# Designing a Minibinder Against a Germin-like Protein

The target was a germin-like protein from Mesangiospermae, and the sequence shown may be only one of its domains.

Target sequence: MSSRMSAWFVVNVVLLSMHLVSASDSDPLQDYCIPNPELSSLFPSSCKNSSLVTVDDFVFSGIKSPGDSMKTGFSSIPVGSSAFPGLNTLGMSFVRADFEPGGINVPHYHPRATEVAFVLEGTIYSGFVDSRNRVFAKVLEKGEVMVFPRGLLHFQMNVGDTTATILGSFNSQNPG

Starting binder sequence: GITVRVDIYKEPNGKTTIITFYFLDDPEIPGYHRITVTLTRDANGKQTYDIKEEDGSIPAEDLQ

Predicted complex (target, then binder):
């Protein structure tokens, strides 16, 4: 009697728990949520009144030119939701990276996102390391694309003789 | 996880740059996968590259 009641009780509790989790995830998203810049750190769910939203809230002009070259001959302009409030709640961000010949983006990772990197100009030696410590690396030309799976350590280096440019896209508004 | 070290050597004359990536499996065990990229600039200013991959063991003092 007790063993059968215990098993029956456990099954019902598990099923109830599963229903509660599923119900909490069903709400639809709004088209957008433009945060108030002065209040977003205190009230992250607060959206700008939609009657005040304009096309300029969805446009970013800060990567028309490359960033300043650094000691390694590499510059990067990340564009997440804090720099581009129009991305808020939309699950995306991007980066412009520019490399002088021999310039290197040293091994790094993005804990919250997969990156898709597009070689827009030049010749880039590009690679990543998987969770079993296997290295996948290749020299990419203009027009080629490489995927860096979420959270994996990766690197890029300009092995050509001209400036190279990469546009990176992320499936998170704050890739890390 | 993995530890990565990058060493960069540039010849004073600017002709050759050598970049070495060390991918270390365990910081207490000196096993590695190593990638050596050699960039060479010729007399006409054209840069070429050579990429060599190796597996090996490096004494701990060489990694510090």
């Amino acid at each position: 009697m007790s063993s059968r009641m215990s098993a029956w009780f456990v099954v019902n509790v598990v099923l109830l728990s599963m229903h509660l989790v599923s119900a909490s995830d069903s709400d639809p998203l709004q088209d957008y949520c433009i945060p108030n810049p002065e209040l977003s750190s205190l009230f992250p769910s607060s959206c700008k009144n939609s009657s005040l939203v304009t096309v300029d809230d969805f446009v970013f002009s800060g990567i028309k030119s490359p960033g300043d070259s650094m000691k390694t001959g590499f510059s990067s302009i990340p564009v997440g939701s804090s720099a581009f409030p129009g991305l808020n709640t939309l699950g995306m961000s991007f980066v412009r990276a520019d490399f002088e010949p021999g310039g290197i983006n040293v091994p790094h990772y993005h804990p919250r996102a997969t990156e898709v990197a597009f070689v827009l100009e030049g010749t880039i030696y590009s690679g990543f390391v998987d969770s079993r410590n296997r290295v996948f690396a290749k020299v990419l030309e203009k027009g080629e694309v490489m995927v860096f799976p979420r959270g994996l350590l990766h690197f890029q280096m300009n092995v050509g003789d001209t400036t190279a440019t990469i546009l990176g896209s992320f499936n998170s508004q704050n890739p890390g | 996880g993995i530890t990565v070290r990058v060493d960069i050597y540039k010849e004073p004359n600017g002709k050759t740059t050598i970049i070495t990536f060390y991918f270390l499996d365990d910081p207490e065990i000196p096993g590695y996968h190593r990638i050596t990229v050699t960039l060479t600039r010729d007399a006409n200013g054209k840069q070429t590259y050579d990429i060599k991959e190796e597996d090996g063991s490096i004494p701990a003092e060489d990694l510090q």

Every structure and every outcome below came from a structure prediction model's own judgement of the interface; nothing was measured in the lab.

## Y49F

The first design changed one residue in the binder's strand 4, Y49F. Put simply, Y49F was predicted to make this binder stick to the target about as well as before, so the starting design remained the parent.

In the parent, the binder's Y49 lay against two target valines, V139 and V159. F49 kept both contacts. The mutation removed a hydroxyl and left the aromatic ring in place. Since the neighbors on the target are both greasy, the ring probably supplied most of what mattered here, and the hydroxyl little.

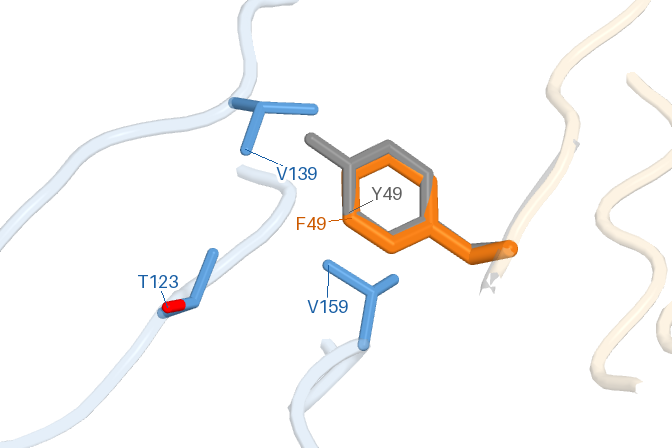
Close-up of Y49F, with the old side chain in gray, the new one in orange and the target's T123, V139 and V159 in blue. In every panel, a dashed line is a polar contact in that particular model; a bond that most other predictions lack is treated as absent in the text.

## I8A

The next design shortened a side chain in strand 1 of the binder, I8A. Given I8A, the model would expect binding that is roughly unaltered, and the parent stayed as it was.

I8 had rested against the target's I104, a sensible pairing of two hydrophobic side chains. A8 was too short to keep any steady contact with the target. Losing a contact at almost no predicted cost suggests that this one contributed little, perhaps because other binder residues, such as I19, also covered I104.

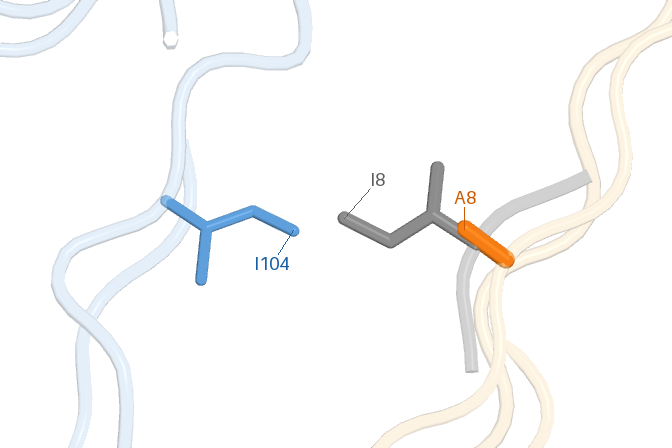
Close-up of I8A, with the target's I104.

## L39Q + Y49F

This design combined L39Q, in strand 3, with Y49F, in strand 4. The double variant's grip on the target was predicted to be far looser than before, and neither mutation was kept.

In the parent, the binder's L39 sat against M157 and V159 of the target, while Y49 touched V139 and V159. With both mutations in place, the model could not settle on a trustworthy arrangement, so there were no new contacts to interpret. Y49F alone had been nearly neutral, which points to L39Q as the likelier problem. Glutamine is polar, and it would have replaced a greasy side chain facing two greasy target residues.

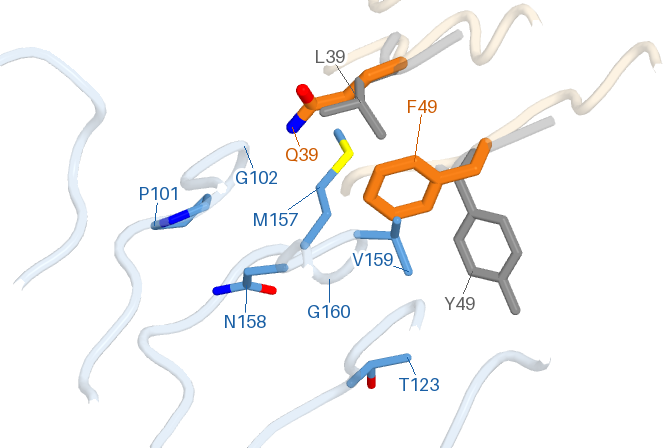
Close-up of L39Q and Y49F, with the variant laid onto the earlier design's pose, near the target's M157, V159 and G160.

## I2N + Q47D

Here I2N, in strand 1, was paired with Q47D, in strand 4. I2N + Q47D in the binder: likely a far poorer binder than the parent, by the model's estimate. Both were dropped.

I2 had packed against the target's V129 and N133. Q47 had used its side chain to hydrogen-bond to the backbone of G160, and it also touched D161. The model gave no reliable placement for the double variant, so the two effects could not be separated. Either change could plausibly have hurt: asparagine is a poor match for V129, and D47 would have put a negative charge near the target's own negative D161.

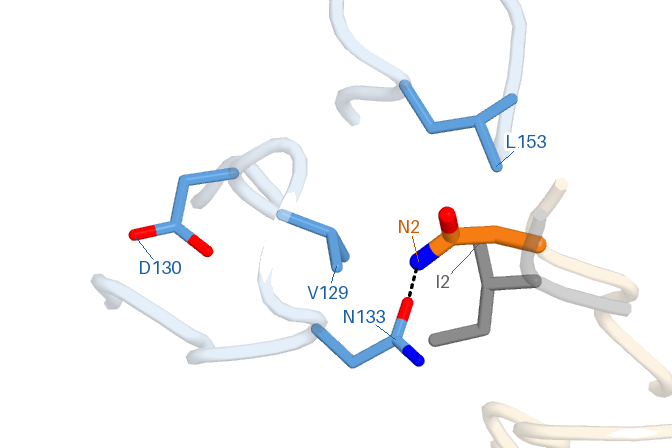
Close-up of I2N, with the target's V129, D130, N133 and L153.

## Y49L

Position 49 was tested again, this time with Y49L. In the presence of Y49L, binding to the target was predicted to be severely diminished, and the parent was unchanged.

Leucine is hydrophobic, as V139 and V159 on the target are, yet the model lost confidence in the whole arrangement. Set beside Y49F, which kept the ring and was predicted to hold its ground, this suggests that greasiness alone was not enough and that the broad aromatic ring mattered.

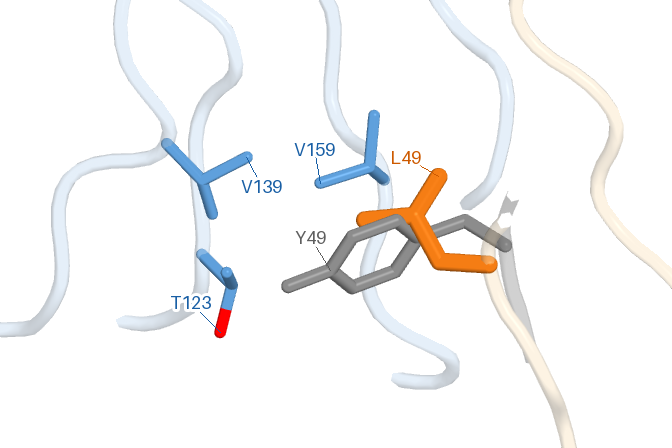
Close-up of Y49L, with the target's T123, V139 and V159.

## I51Y

This design enlarged a side chain in strand 4, I51Y. Put simply, I51Y was predicted to make this binder stick to the target far less tightly. I51 was retained.

I51 had packed against the ring of the target's Y125. Tyrosine can often sit well beside another tyrosine, but here the model found no dependable pose. The likeliest reason is size: Y51 is considerably bulkier than isoleucine, and the space beside Y125 may not have had room for it.

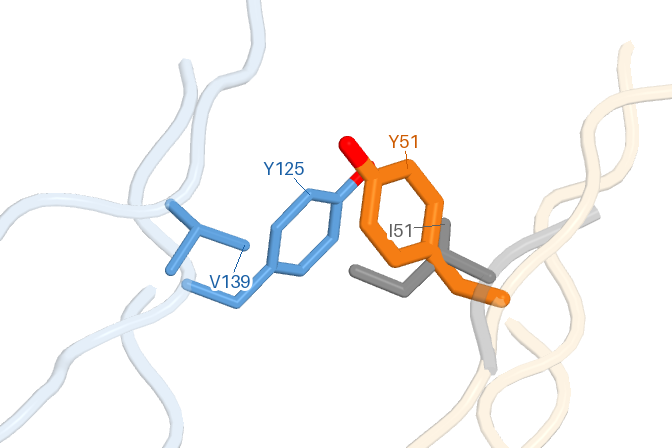
Close-up of I51Y, with the target's Y125 and V139.

## G1L

The change here was at the binder's first residue, in a loop: G1L. Given G1L, the model would expect binding that is about the same, and G1 stayed.

G1 only grazed the target's N133, and L1 did no more than that. A larger hydrophobic side chain helps only if it finds a surface to cover, and this one apparently found none.

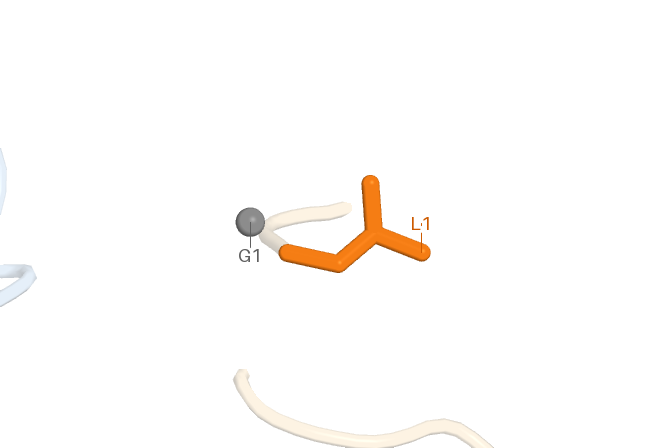
Close-up of G1L, where no target residue is close enough to be drawn.

## T17A + E28D

This design joined T17A, in strand 2, with E28D, in a loop. The double variant's grip on the target was predicted to be tighter than before. It became the new parent, so both A17 and D28 were carried forward.

T17 had made no steady contact with the target, whereas A17 packed against M157. Neither E28 nor D28 touched the target. Other contacts changed too. I8 reached V106, F21 reached V129, and K10 formed a side-chain hydrogen bond to the backbone of G102, while I2 lost V129 and N133 and V4 lost P107. A small, nonpolar alanine suits a site beside M157, so T17A is the easier mutation to explain, but the two were never tested apart.

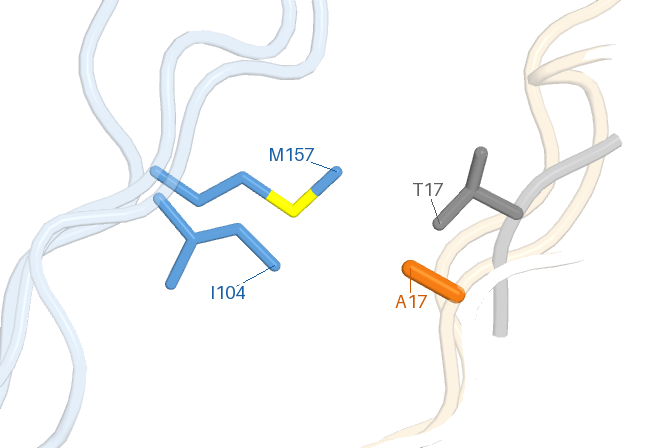
Close-up of T17A, with the old binder laid onto the new pose, near the target's I104 and M157.

## F21A + E53Q

Built on the new parent, this design combined F21A, in strand 2, with E53Q, in strand 4. F21A + E53Q in the binder: likely a poorer binder than the parent, according to the model. Neither was kept.

F21 had touched four target residues, P107, V129, L153 and F155; A21 held none of them steadily. E53 had hydrogen-bonded to the target's Y125, while Q53 packed against V135 instead. The binder also shifted on the surface, with I2 gaining V129, N133 and L153 as K10 lost its bond to G102. The loss of a large aromatic side chain from a greasy patch probably contributed, though E53Q may have played a part.

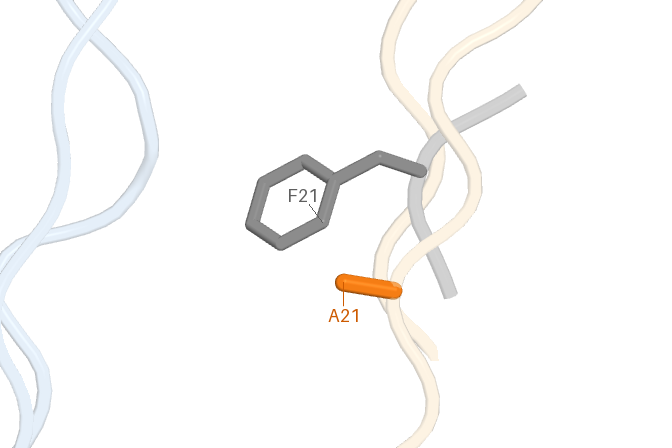
Close-up of F21A, with the old binder laid onto the new pose; no target residue is close enough to be drawn.

## Y49I

Another aliphatic residue was placed in strand 4, Y49I. In the presence of Y49I, binding to the target was predicted to be greatly diminished, and Y49 stayed.

Y49 still packed against V139 and V159 in the parent. With I49, as with L49 earlier, the model offered no believable pose. Two different branched, greasy side chains had now failed in the predictions where phenylalanine had not, which strengthens the inference that this spot needs an aromatic ring.

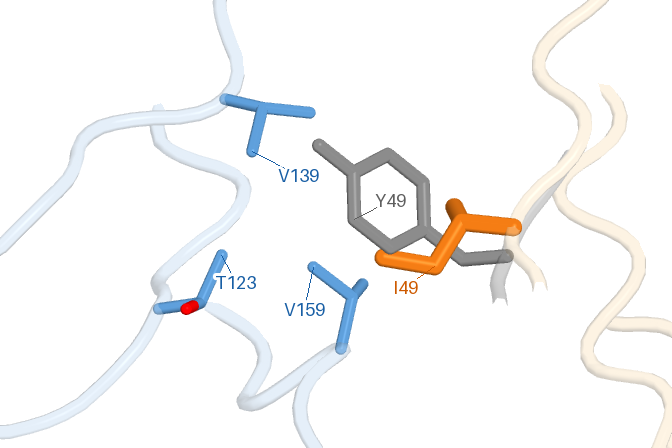
Close-up of Y49I, with the target's T123, V139 and V159.

## A17M + L39G

This design enlarged one residue and stripped another: A17M in strand 2 and L39G in strand 3. Put simply, the pair was predicted to make this binder stick to the target far less tightly, and the parent was kept.

M17 held on to the target's M157 and added I104. G39, with no side chain, lost the contact L39 had made with V159. Q47 also lost its hydrogen bond to the backbone of G160 and its contact with D161. The extra contact from M17 evidently did not compensate. Removing the greasy side chain at 39 is a plausible cause, but the design did not isolate it.

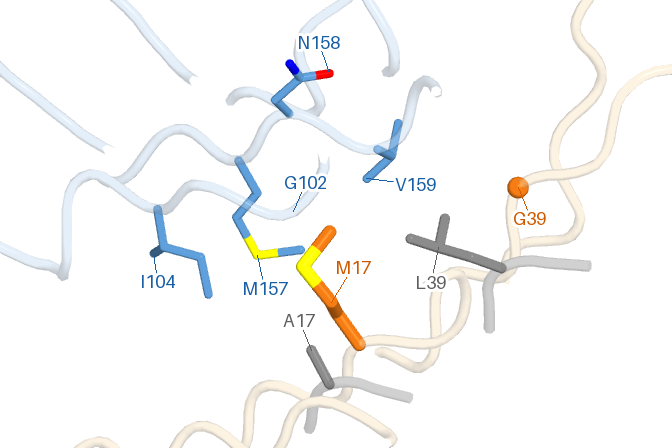
Close-up of A17M and L39G, with the target's G102, I104, M157 and V159.

## K15Q

A single change in strand 2 came next, K15Q. Given K15Q, the model would expect binding that is improved. This design became the parent, adding Q15 to A17 and D28.

K15 had made no steady contact with the target. Q15 packed against G102 and used its side chain to hydrogen-bond to that residue's backbone, a bond K10 gave up in the same design. Around it, I2 gained L153, V4 regained P107, V6 exchanged P107 for V106, and I8 lost V106. Glutamine is polar but uncharged, which suits bonding to exposed backbone, and that new bond is the most direct explanation available.

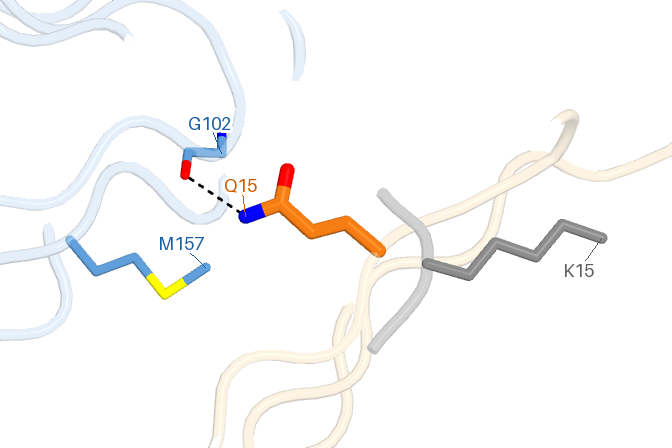
Close-up of K15Q, with the target's G102 and M157.

## Q47R + Y49H

Two neighboring positions in strand 4 changed together, Q47R and Y49H. The double variant's grip on the target was predicted to be far looser than before, and both mutations were discarded.

R47 still touched the target's G160 and D161 but lost the hydrogen bond to G160's backbone. H49 still touched V139 and V159. Elsewhere, Q15 lost its bond to G102, although D25 gained one to N133. Arginine's positive charge near D161 might have looked promising, yet it brought no predicted benefit here. Histidine keeps a ring but is more polar than tyrosine's, a possible drawback between two valines. The contacts do not show which mutation did more harm.

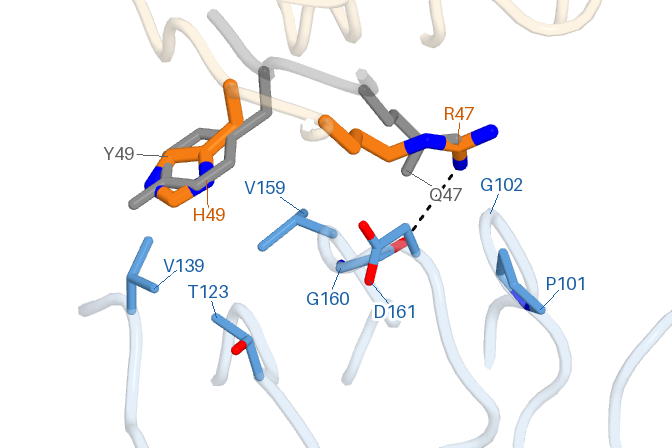
Close-up of Q47R and Y49H, with the target's V139, V159, G160 and D161.

## A17R + F21W

This design placed two larger side chains in strand 2, A17R and F21W. A17R + F21W in the binder: likely a far poorer binder than the parent, in the model's view. A17 and F21 were retained.

R17 left M157 and hydrogen-bonded through its side chain to the backbone of G102, while Q15 lost its own bond there. W21 kept P107 and F155, gained I104 and lost V129. The whole pose moved. Size is the simplest suspect, since both replacements were much bulkier, but their separate effects remain unknown.

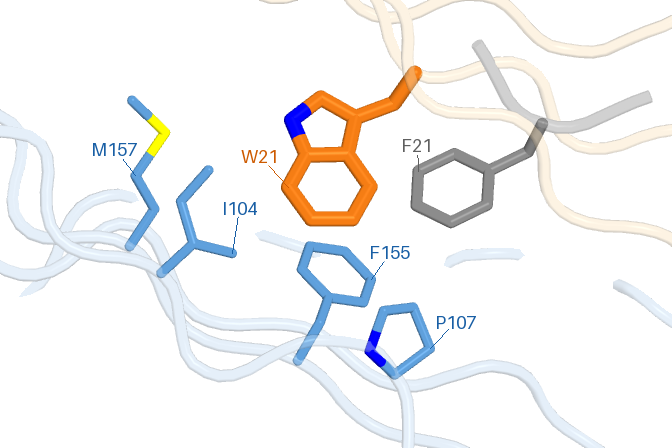
Close-up of F21W, with the old binder laid onto the new pose, near the target's I104, P107, F155 and M157.

## L39H

Position 39, in strand 3, was now changed alone, L39H. In the presence of L39H, binding to the target was predicted to be severely diminished, so L39 stayed.

L39 had packed against the target's M157 and V159. With H39, no credible pose emerged. Like glutamine, histidine is more polar than leucine, and it probably suited these two greasy neighbors poorly.

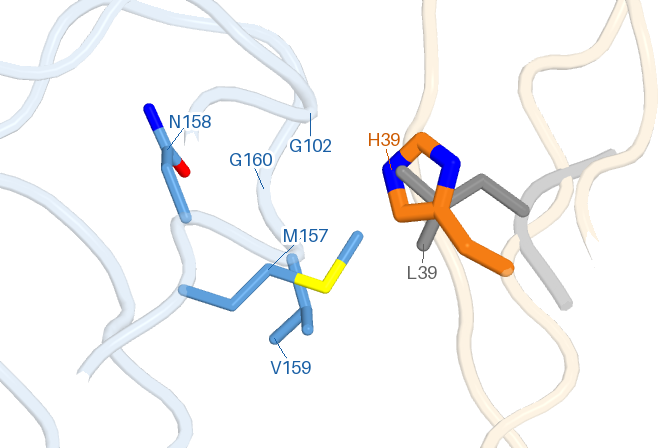
Close-up of L39H, with the variant laid onto the earlier design's pose, near the target's M157, V159 and G160.

## G14R

This design put a long, positively charged side chain into strand 2, G14R. Put simply, G14R was predicted to leave this binder sticking to the target about as tightly as before, and G14 was kept.

Neither G14 nor R14 made a steady contact with the target. With no partner in reach, the added length and charge had little chance to help or harm.

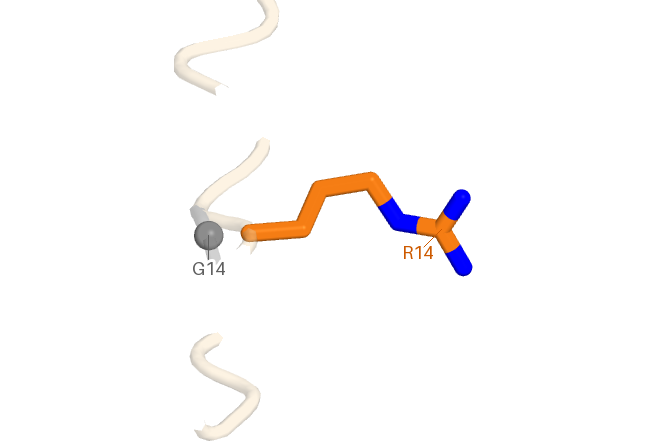
Close-up of G14R, where no target residue is close enough to be drawn.

## The best design

The best design overall was the one carrying T17A, E28D and K15Q. Its binding was predicted to be far better than the starting design's.

Final binder sequence: GITVRVDIYKEPNGQTAIITFYFLDDPDIPGYHRITVTLTRDANGKQTYDIKEEDGSIPAEDLQ

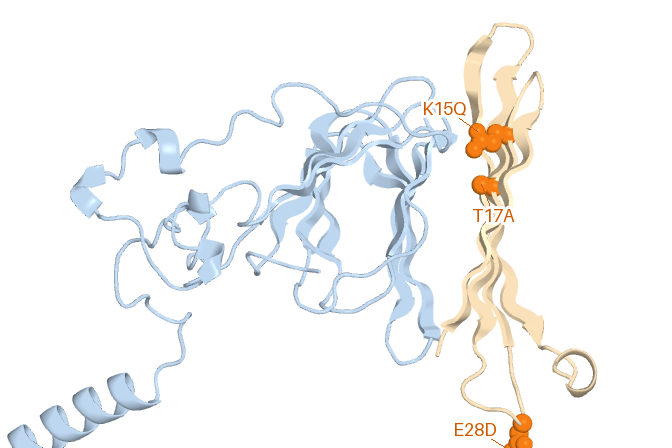
The whole final complex, with the target in pale blue, the binder in pale orange and the side chains that differ from the start as orange spheres.

## What this target wants from a binder

The predictions favor a largely greasy binder face, with a few polar side chains at its edges. Position 39 should be leucine, facing M157 and V159: histidine alone was predicted to fail badly, as were the pairs containing glutamine or glycine. Position 49 needs an aromatic, nonpolar ring against V139 and V159. Tyrosine and phenylalanine served about equally, leucine and isoleucine did not, and histidine fared badly in a pair. At position 51, isoleucine suits Y125, and tyrosine is best avoided.

In strand 2, position 15 favors glutamine, which can bond to the backbone of G102. Alanine at 17 and phenylalanine at 21 look like good choices beside M157 and the patch formed by P107, V129 and F155, but the evidence is softer, because both were changed only alongside other residues. The same caution applies to keeping isoleucine at 2 and glutamine at 47, where the latter bonds to the backbone of G160.

Not every position deserves equal effort. Trimming I8 or enlarging G1 and G14 changed little in the predictions. The broader advice they support is to match greasy surface with greasy side chains of the right shape, to spend polar groups where backbone can be reached, and to avoid bulk or polarity in the packed center.